# Fitting a minibinder to Polysphondylium violaceum thioredoxin

The surface around the active-site cysteines of Polysphondylium violaceum thioredoxin poses a mixed chemical problem. Greasy side chains lie beside charged ones and beside loops with exposed backbone groups. A binder has to cover the nonpolar parts while compensating the polar ones for the water they lose.

Target sequence: MSIVKIIERDSDFEPYIQNTQLVLAVFSATWCGPCKALEPIVEKIAQDYQGRVSVCKIDIDDCTQTTNKYSVRSVPTCLVFVNGQKSASLAGLTSRENIIRALGI

Starting binder: GMEEAIEEIEDHLAGLPKEFAERVKRKIREKGERVGAEDSGEAIELLIMIEVAEEEGREYRRKGKPASEDIENFIRYLKWRKRRALIELKRQ

Folding the sequences together gives this model.
Amino acid sequence: MSIVKIIERDSDFEPYIQNTQLVLAVFSATWCGPCKALEPIVEKIAQDYQGRVSVCKIDIDDCTQTTNKYSVRSVPTCLVFVNGQKSASLAGLTSRENIIRALGI
Amino acid sequence: GMEEAIEEIEDHLAGLPKEFAERVKRKIREKGERVGAEDSGEAIELLIMIEVAEEEGREYRRKGKPASEDIENFIRYLKWRKRRALIELKRQ
């Protein structure tokens, strides 16, 4: 069972980012090849930083309002939220090291 | 530029047949040269790239080759990305 939280609907996203100091939000789609390549990287980060980083996954087909609100224009896209505020954006398939740098840890 | 647009889709091309992926990139570069894309702005360059790549996907399917799930997923990505690019253009 993954410790990455699946955001099932738009209404679940804002409460999630407001309840945690540091969030990695991964925008993806089931039809996205590079999103599948990113999954093990994100899962490992979620495991390694459990308790320090909350990791969630947003399907752009299920959460269209959230995707529009944060101007996500490619998948995968990683957004970092600090105390509910977006602090970083990484578009495309990216490395563990880039994500860790964006998280500030 | 058109190389930046190609980079944006390169991860999506990586799992596709190599001849298809290389033809898409070649056709994108050829179109960019013909229209002088460096003067067109980023949003227009992305739309040109997406239209070329989408047409190559349709041609691959039309030639009777069975569409793999990966090519169908690539076409779905292009349609989604095109919609996003048009929204961005309207905001400018």

The 92-residue binder meets the target mainly through helices 1 and 4. Each mutant carries one swap and is compared with the template, meaning the best design so far. All structures and changes in binding here are computed, and none has been measured.

## Target W31 and the loop from R73 to V75

Does Y77W, in binder helix 4, strengthen or weaken the complex?

Prediction: It weakens it. Binder Y77 rests against target W31 and V75, whereas the tryptophan mutant cannot be placed reliably on the target. The larger ring may fit this space poorly.

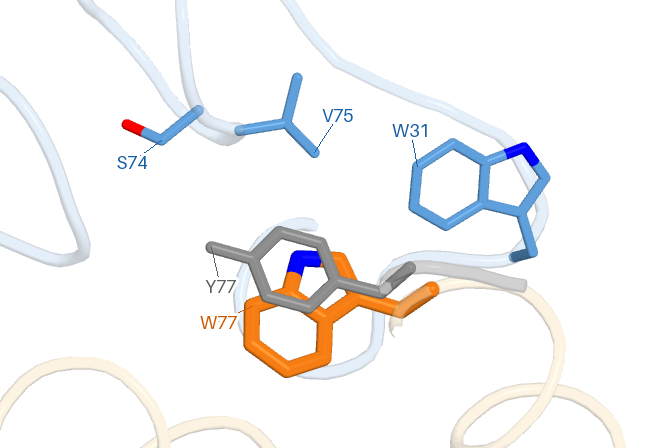
Y77W beside target W31, S74 and V75, with the old side chain gray, the new one orange and target residues blue. Dashes in these pictures mark polar contacts in a single prediction; the discussion ignores those that don't recur across predictions.

Imagine a binder that differs from the template only by E8F, in helix 1. How would its affinity compare?

Prediction: Higher. Neither side chain touches the target consistently, so direct contact does not explain the gain. Elsewhere, binder W80 reaches target V72, binder R91 hydrogen-bonds to the backbone of target N68, and binder R81 no longer crowds the like-charged target R73. The effect may be indirect. E8F joins the template.

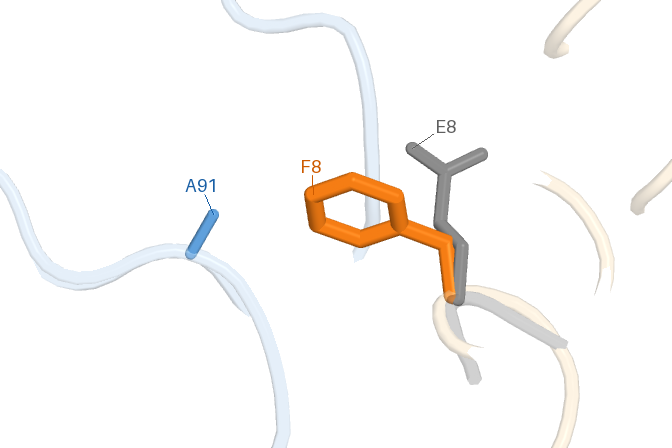
E8F shown with target A91.

How would you describe the impact of R81S, in helix 4?

Prediction: Negligible, most likely. Serine keeps the hydrogen bond to the backbone of target R73. It gives up contact with target S74, but binder F8 and Y77 now touch that residue, and binder E88 touches target S71. The long, charged side chain seems dispensable. The template keeps R81.

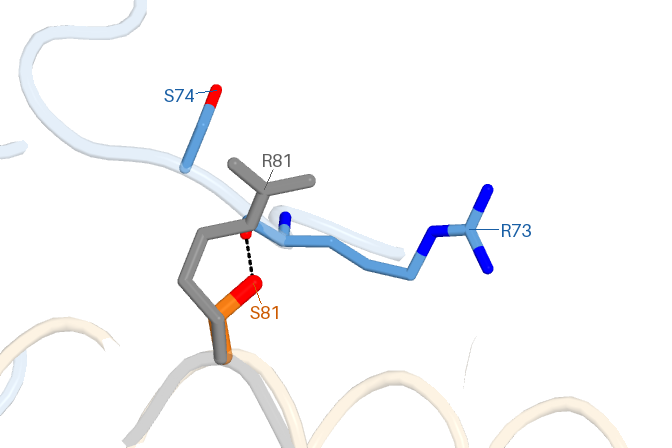
R81S beside target R73 and S74.

Should we expect E42L, in helix 3, to leave binding intact or change it?

Prediction: Change it, much for the worse. Binder E42 forms a salt bridge with target R73, and with leucine no dependable arrangement of the complex emerges. A hydrocarbon side chain cannot balance the arginine's charge, which probably accounts for the loss.

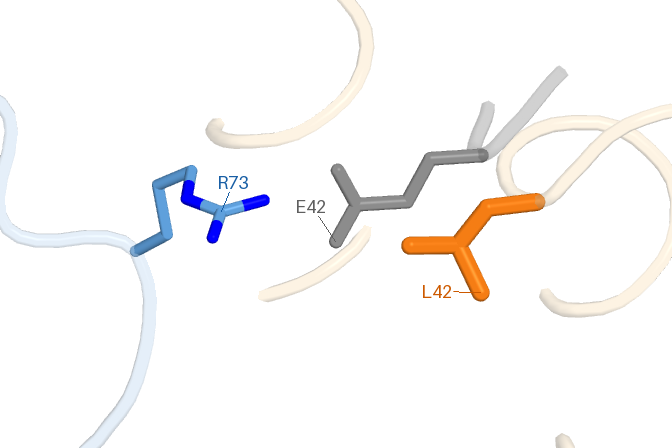
E42L beside target R73.

Is Y77G good or bad for binding?

Prediction: Very bad. Glycine removes the ring that lies against target W31 and V75, and the binder's position becomes uncertain. Glycine also favors helices poorly, so it may unsettle helix 4 as well as leave a gap.

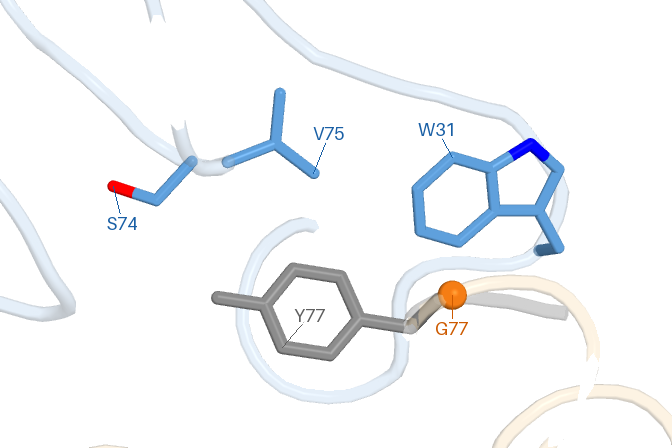
Y77G beside target W31, S74 and V75.

Does E88I, near the end of helix 4, tighten or loosen the complex?

Prediction: It loosens it. Binder E88 hydrogen-bonds to target S71 and leans on target R73. Isoleucine still touches R73, but its side chain can neither form that bond nor complement a positive charge. This edge appears to want a polar partner.

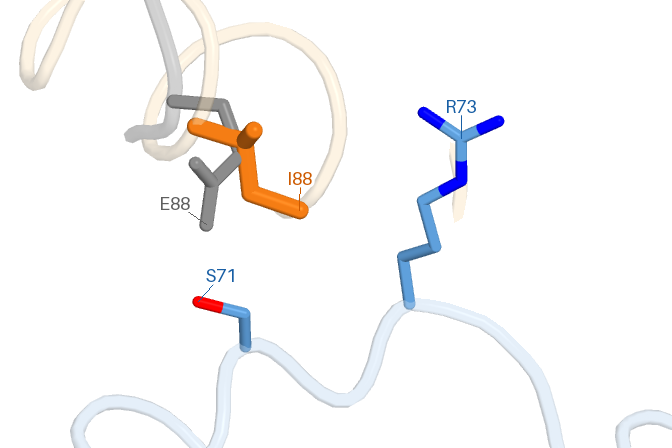
E88I beside target S71 and R73.

## The active-site face around target P34

Suppose the only change is D11Y, in helix 1. What happens to affinity?

Prediction: It falls far below the template's. Binder D11 touches target P34 and L93 and hydrogen-bonds to the L93 backbone. The tyrosine mutant finds no convincing binding mode. Despite the nonpolar neighbors, the spot seems suited to a short side chain that can meet the backbone.

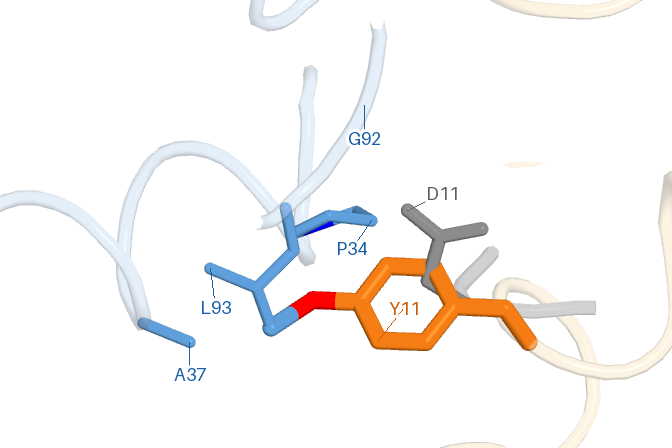
D11Y among target P34, A37, G92 and L93.

What impact does G15F, a turn further along helix 1, have on binding?

Prediction: Positive, most likely. Binder G15 has no lasting contact with the target, while phenylalanine lies against target G33 and P34. Glycine and proline offer a compact, largely nonpolar surface, and covering it plausibly supplies the gain. G15F joins E8F in the template.

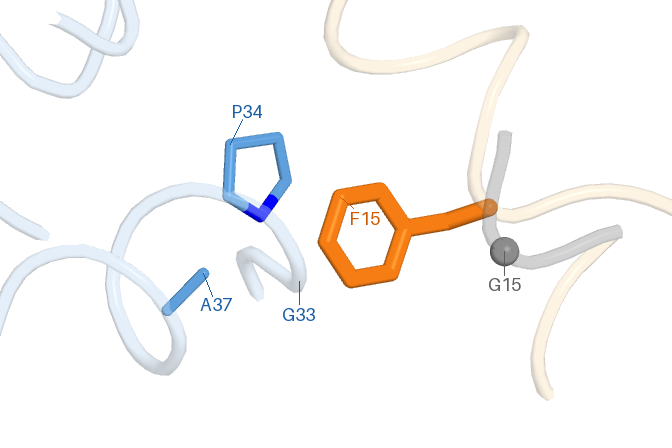
G15F beside target G33, P34 and A37.

Would Y77H preserve binding or alter it?

Prediction: Alter it, greatly for the worse. In place of tyrosine's contacts with target W31 and V75, the model offers no trustworthy complex. Histidine is aromatic too, but smaller and more polar, so a ring alone appears insufficient.

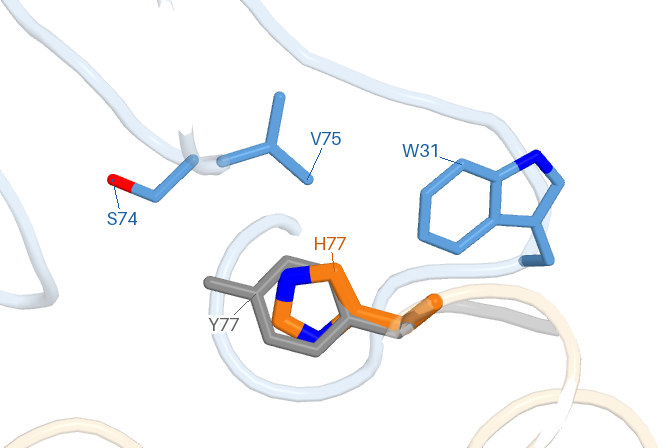
Y77H beside target W31, S74 and V75.

Good or bad for binding: Y77K?

Prediction: Very bad. Again the binder has no well-defined placement. Lysine brings a flexible chain and a charge to where a flat ring meets target W31 and V75. With larger, smaller and charged replacements all losing, tyrosine's particular size and shape probably matter.

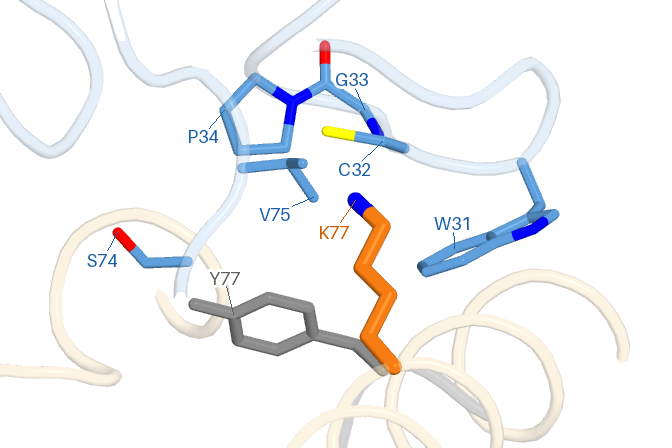
Y77K, laid onto the earlier design's pose, with target W31, C32, G33, P34, S74 and V75.

Does E7R, in helix 1, make the complex stronger or weaker?

Prediction: Neither. Binder position 7 makes no regular contact with the target as either residue, which may be why reversing its charge matters so little. Binder R91 loses a hydrogen bond to target S71 without evident cost. E7 stays.

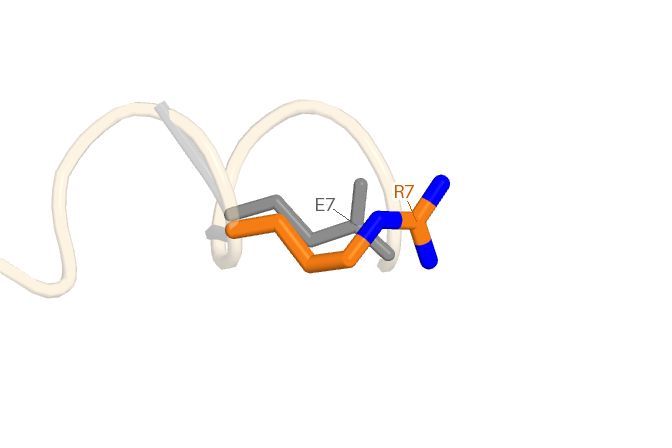
E7R, with no target residue near enough to draw.

Picture the template with F15M alone. How would its affinity compare?

Prediction: Roughly unchanged. Methionine covers target G33 and P34 just as phenylalanine does. Read alongside G15F, this suggests that the patch rewards nonpolar bulk and does not require a ring. F15 stays.

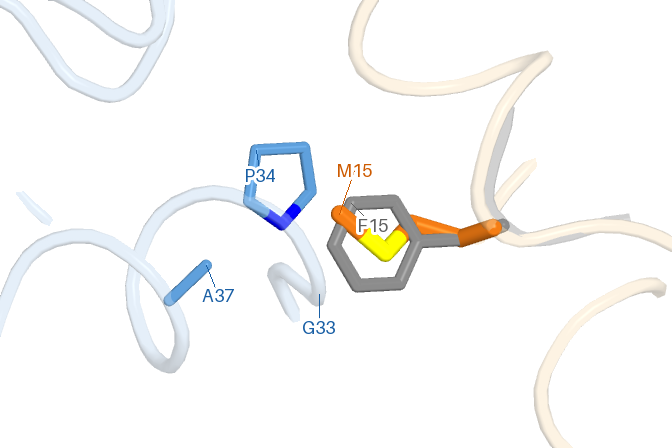
F15M beside target G33, P34 and A37.

## The polar edge at target N68 and the flanking helix 3

How would you describe the effect of R84Q, in helix 4?

Prediction: Positive, most likely. Binder R84 hydrogen-bonds to target N68 and lies against target R73. Glutamine keeps both interactions and adds a hydrogen bond to the backbone of target V72, although binder W80 loses touch with target W31. A neutral amide may suit this spot because it bonds without setting another positive charge beside R73. R84Q joins the template.

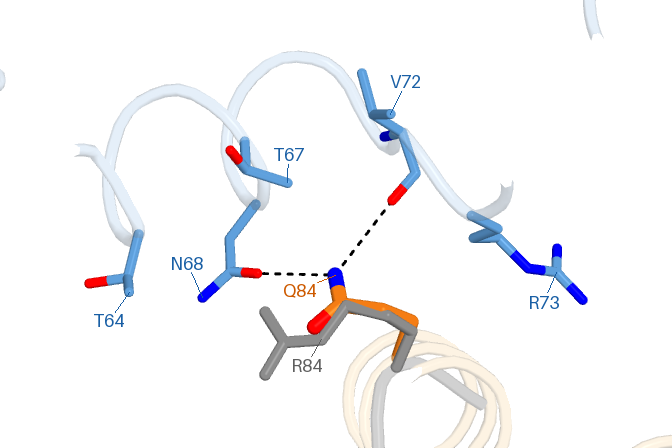
R84Q among target T64, T67, N68, V72 and R73.

Should we expect A43L, in helix 3, to change binding?

Prediction: No, it leaves binding intact. Neither alanine nor leucine engages the target steadily, so the extra bulk apparently has no target surface to cover. A43 stays.

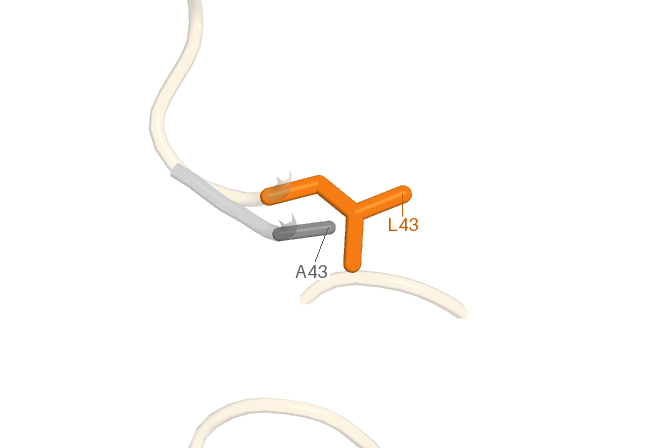
A43L, with no target residue near enough to draw.

Is R91D, at the end of helix 4, good or bad for binding?

Prediction: Bad. Binder R91 hydrogen-bonds to target S71 and the backbone of target N68, while aspartate makes no sustained contact. It probably lacks both the reach and the hydrogen-bond donors. Binder W80 also loses target V75, and a new salt bridge from binder E88 to target R73 does not make up the difference.

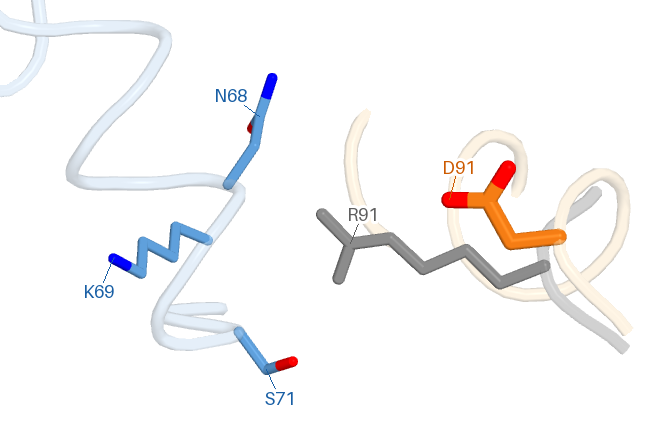
R91D beside target N68, K69 and S71.

## The surroundings of target W31, R73 and D61

Does Y77G strengthen or weaken the complex now that the template carries E8F+G15F+R84Q?

Prediction: It weakens it greatly. Binder Y77 here touches target W31, S74 and V75, whereas glycine only grazes W31. Binder F8 picks up target W31 and S74, and binder H12 meets target C32. However, binder D11 loses target P34 and its bond to the L93 backbone, and binder E42 loses its salt bridge. The tyrosine seems to help hold the wider interface in register.

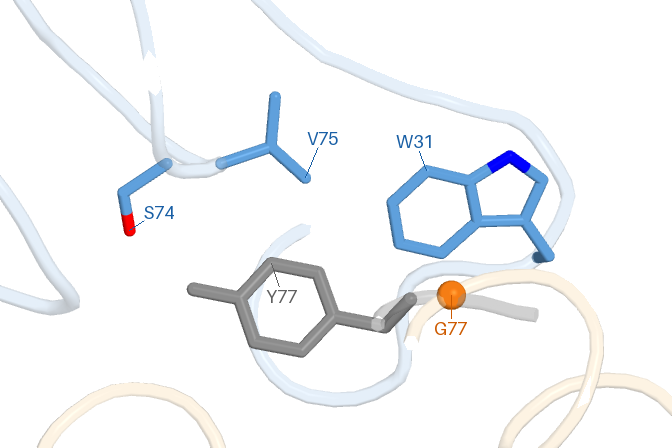
Y77G shown with target W31, S74 and V75.

Imagine changing only L46Q, in helix 3. Where would affinity stand?

Prediction: About level with the template's. Neither residue is in steady touch with the target, though contacts shift elsewhere. Binder F8 meets target R73, binder N73 bonds to the target W31 backbone, and binder W80 trades target V72 and V75 for W31. Binder Q84 loses its bond to V72. These changes may roughly cancel, and L46 stays.

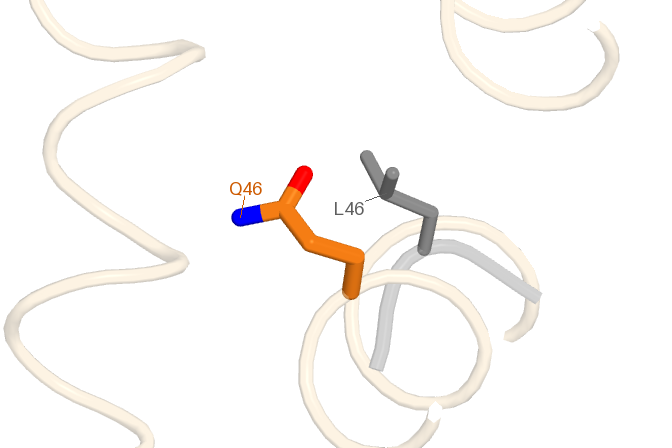
L46Q, with no target residue near enough to draw.

What is the impact of R81S on the present template?

Prediction: Negligible, most likely. Both residues hydrogen-bond to the backbone of target R73. Binder F8 gains contact with target S74, and binder D11 with target L93, to no clear benefit. The position again seems tolerant of a small polar residue, and R81 stays.

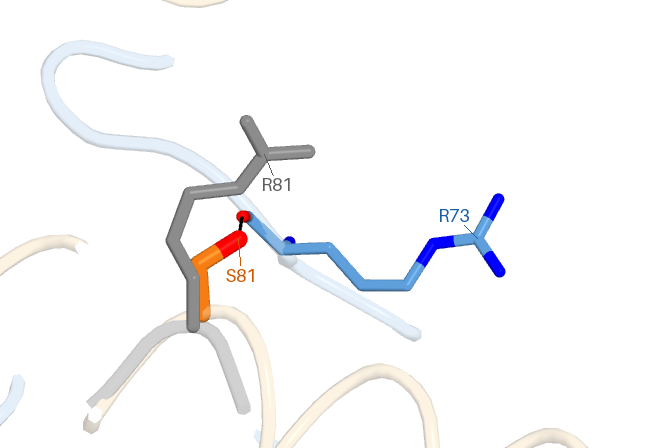
R81S beside target R73.

Will R76E, in helix 4, leave binding intact or change it?

Prediction: Change it, much for the worse. Binder R76 lies against target W31 and forms a salt bridge with target D61. Glutamate still touches W31, and binder W80 regains that contact, but the salt bridge is gone. Replacing attraction to D61 with a like charge is the probable cause.

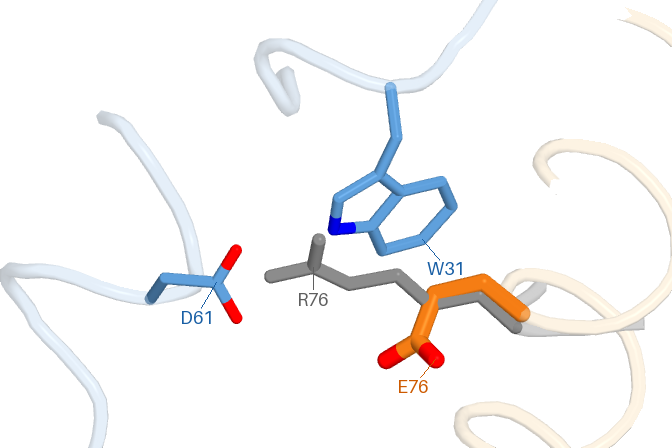
R76E beside target W31 and D61.

## What this target wants

The best design carries E8F+G15F+R84Q. It is predicted to bind far better than the starting binder, and its interface is modelled with confidence.

Final binder: GMEEAIEFIEDHLAFLPKEFAERVKRKIREKGERVGAEDSGEAIELLIMIEVAEEEGREYRRKGKPASEDIENFIRYLKWRKRQALIELKRQ

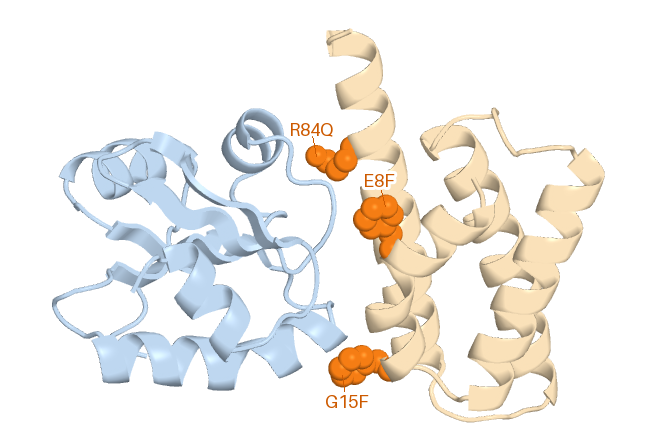
The final complex, with the target pale blue, the binder pale orange and side chains that differ from the start as orange spheres.

The predictions favor a core built on binder Y77, against target W31, S74 and V75, where tryptophan, glycine, histidine and lysine all fare worse. Beside it, binder W80 covers target I60 and V72 through V75, binder N73 touches target W31, and binder H12 meets target P34 and the V75 backbone, though these three positions are untested. Over target G33 and P34, binder position 15 is best given nonpolar bulk, either phenylalanine or methionine. Phenylalanine is also favored at binder position 8, for reasons the contacts leave open.

Around that core, the predictions favor matched polar partners: an acid at binder 42 for target R73, a base at binder 76 for target D61, and a short acid at binder 11 for the target L93 backbone. Along target N68 to R73, they favor binder Q84, E88 and R91. Binder positions 7, 43, 46 and 81 tolerate the swaps tried. The changes to avoid are replacing Y77, putting greasy or bulky side chains at 11, 42 or 88, and reversing the charge at 76 or 91.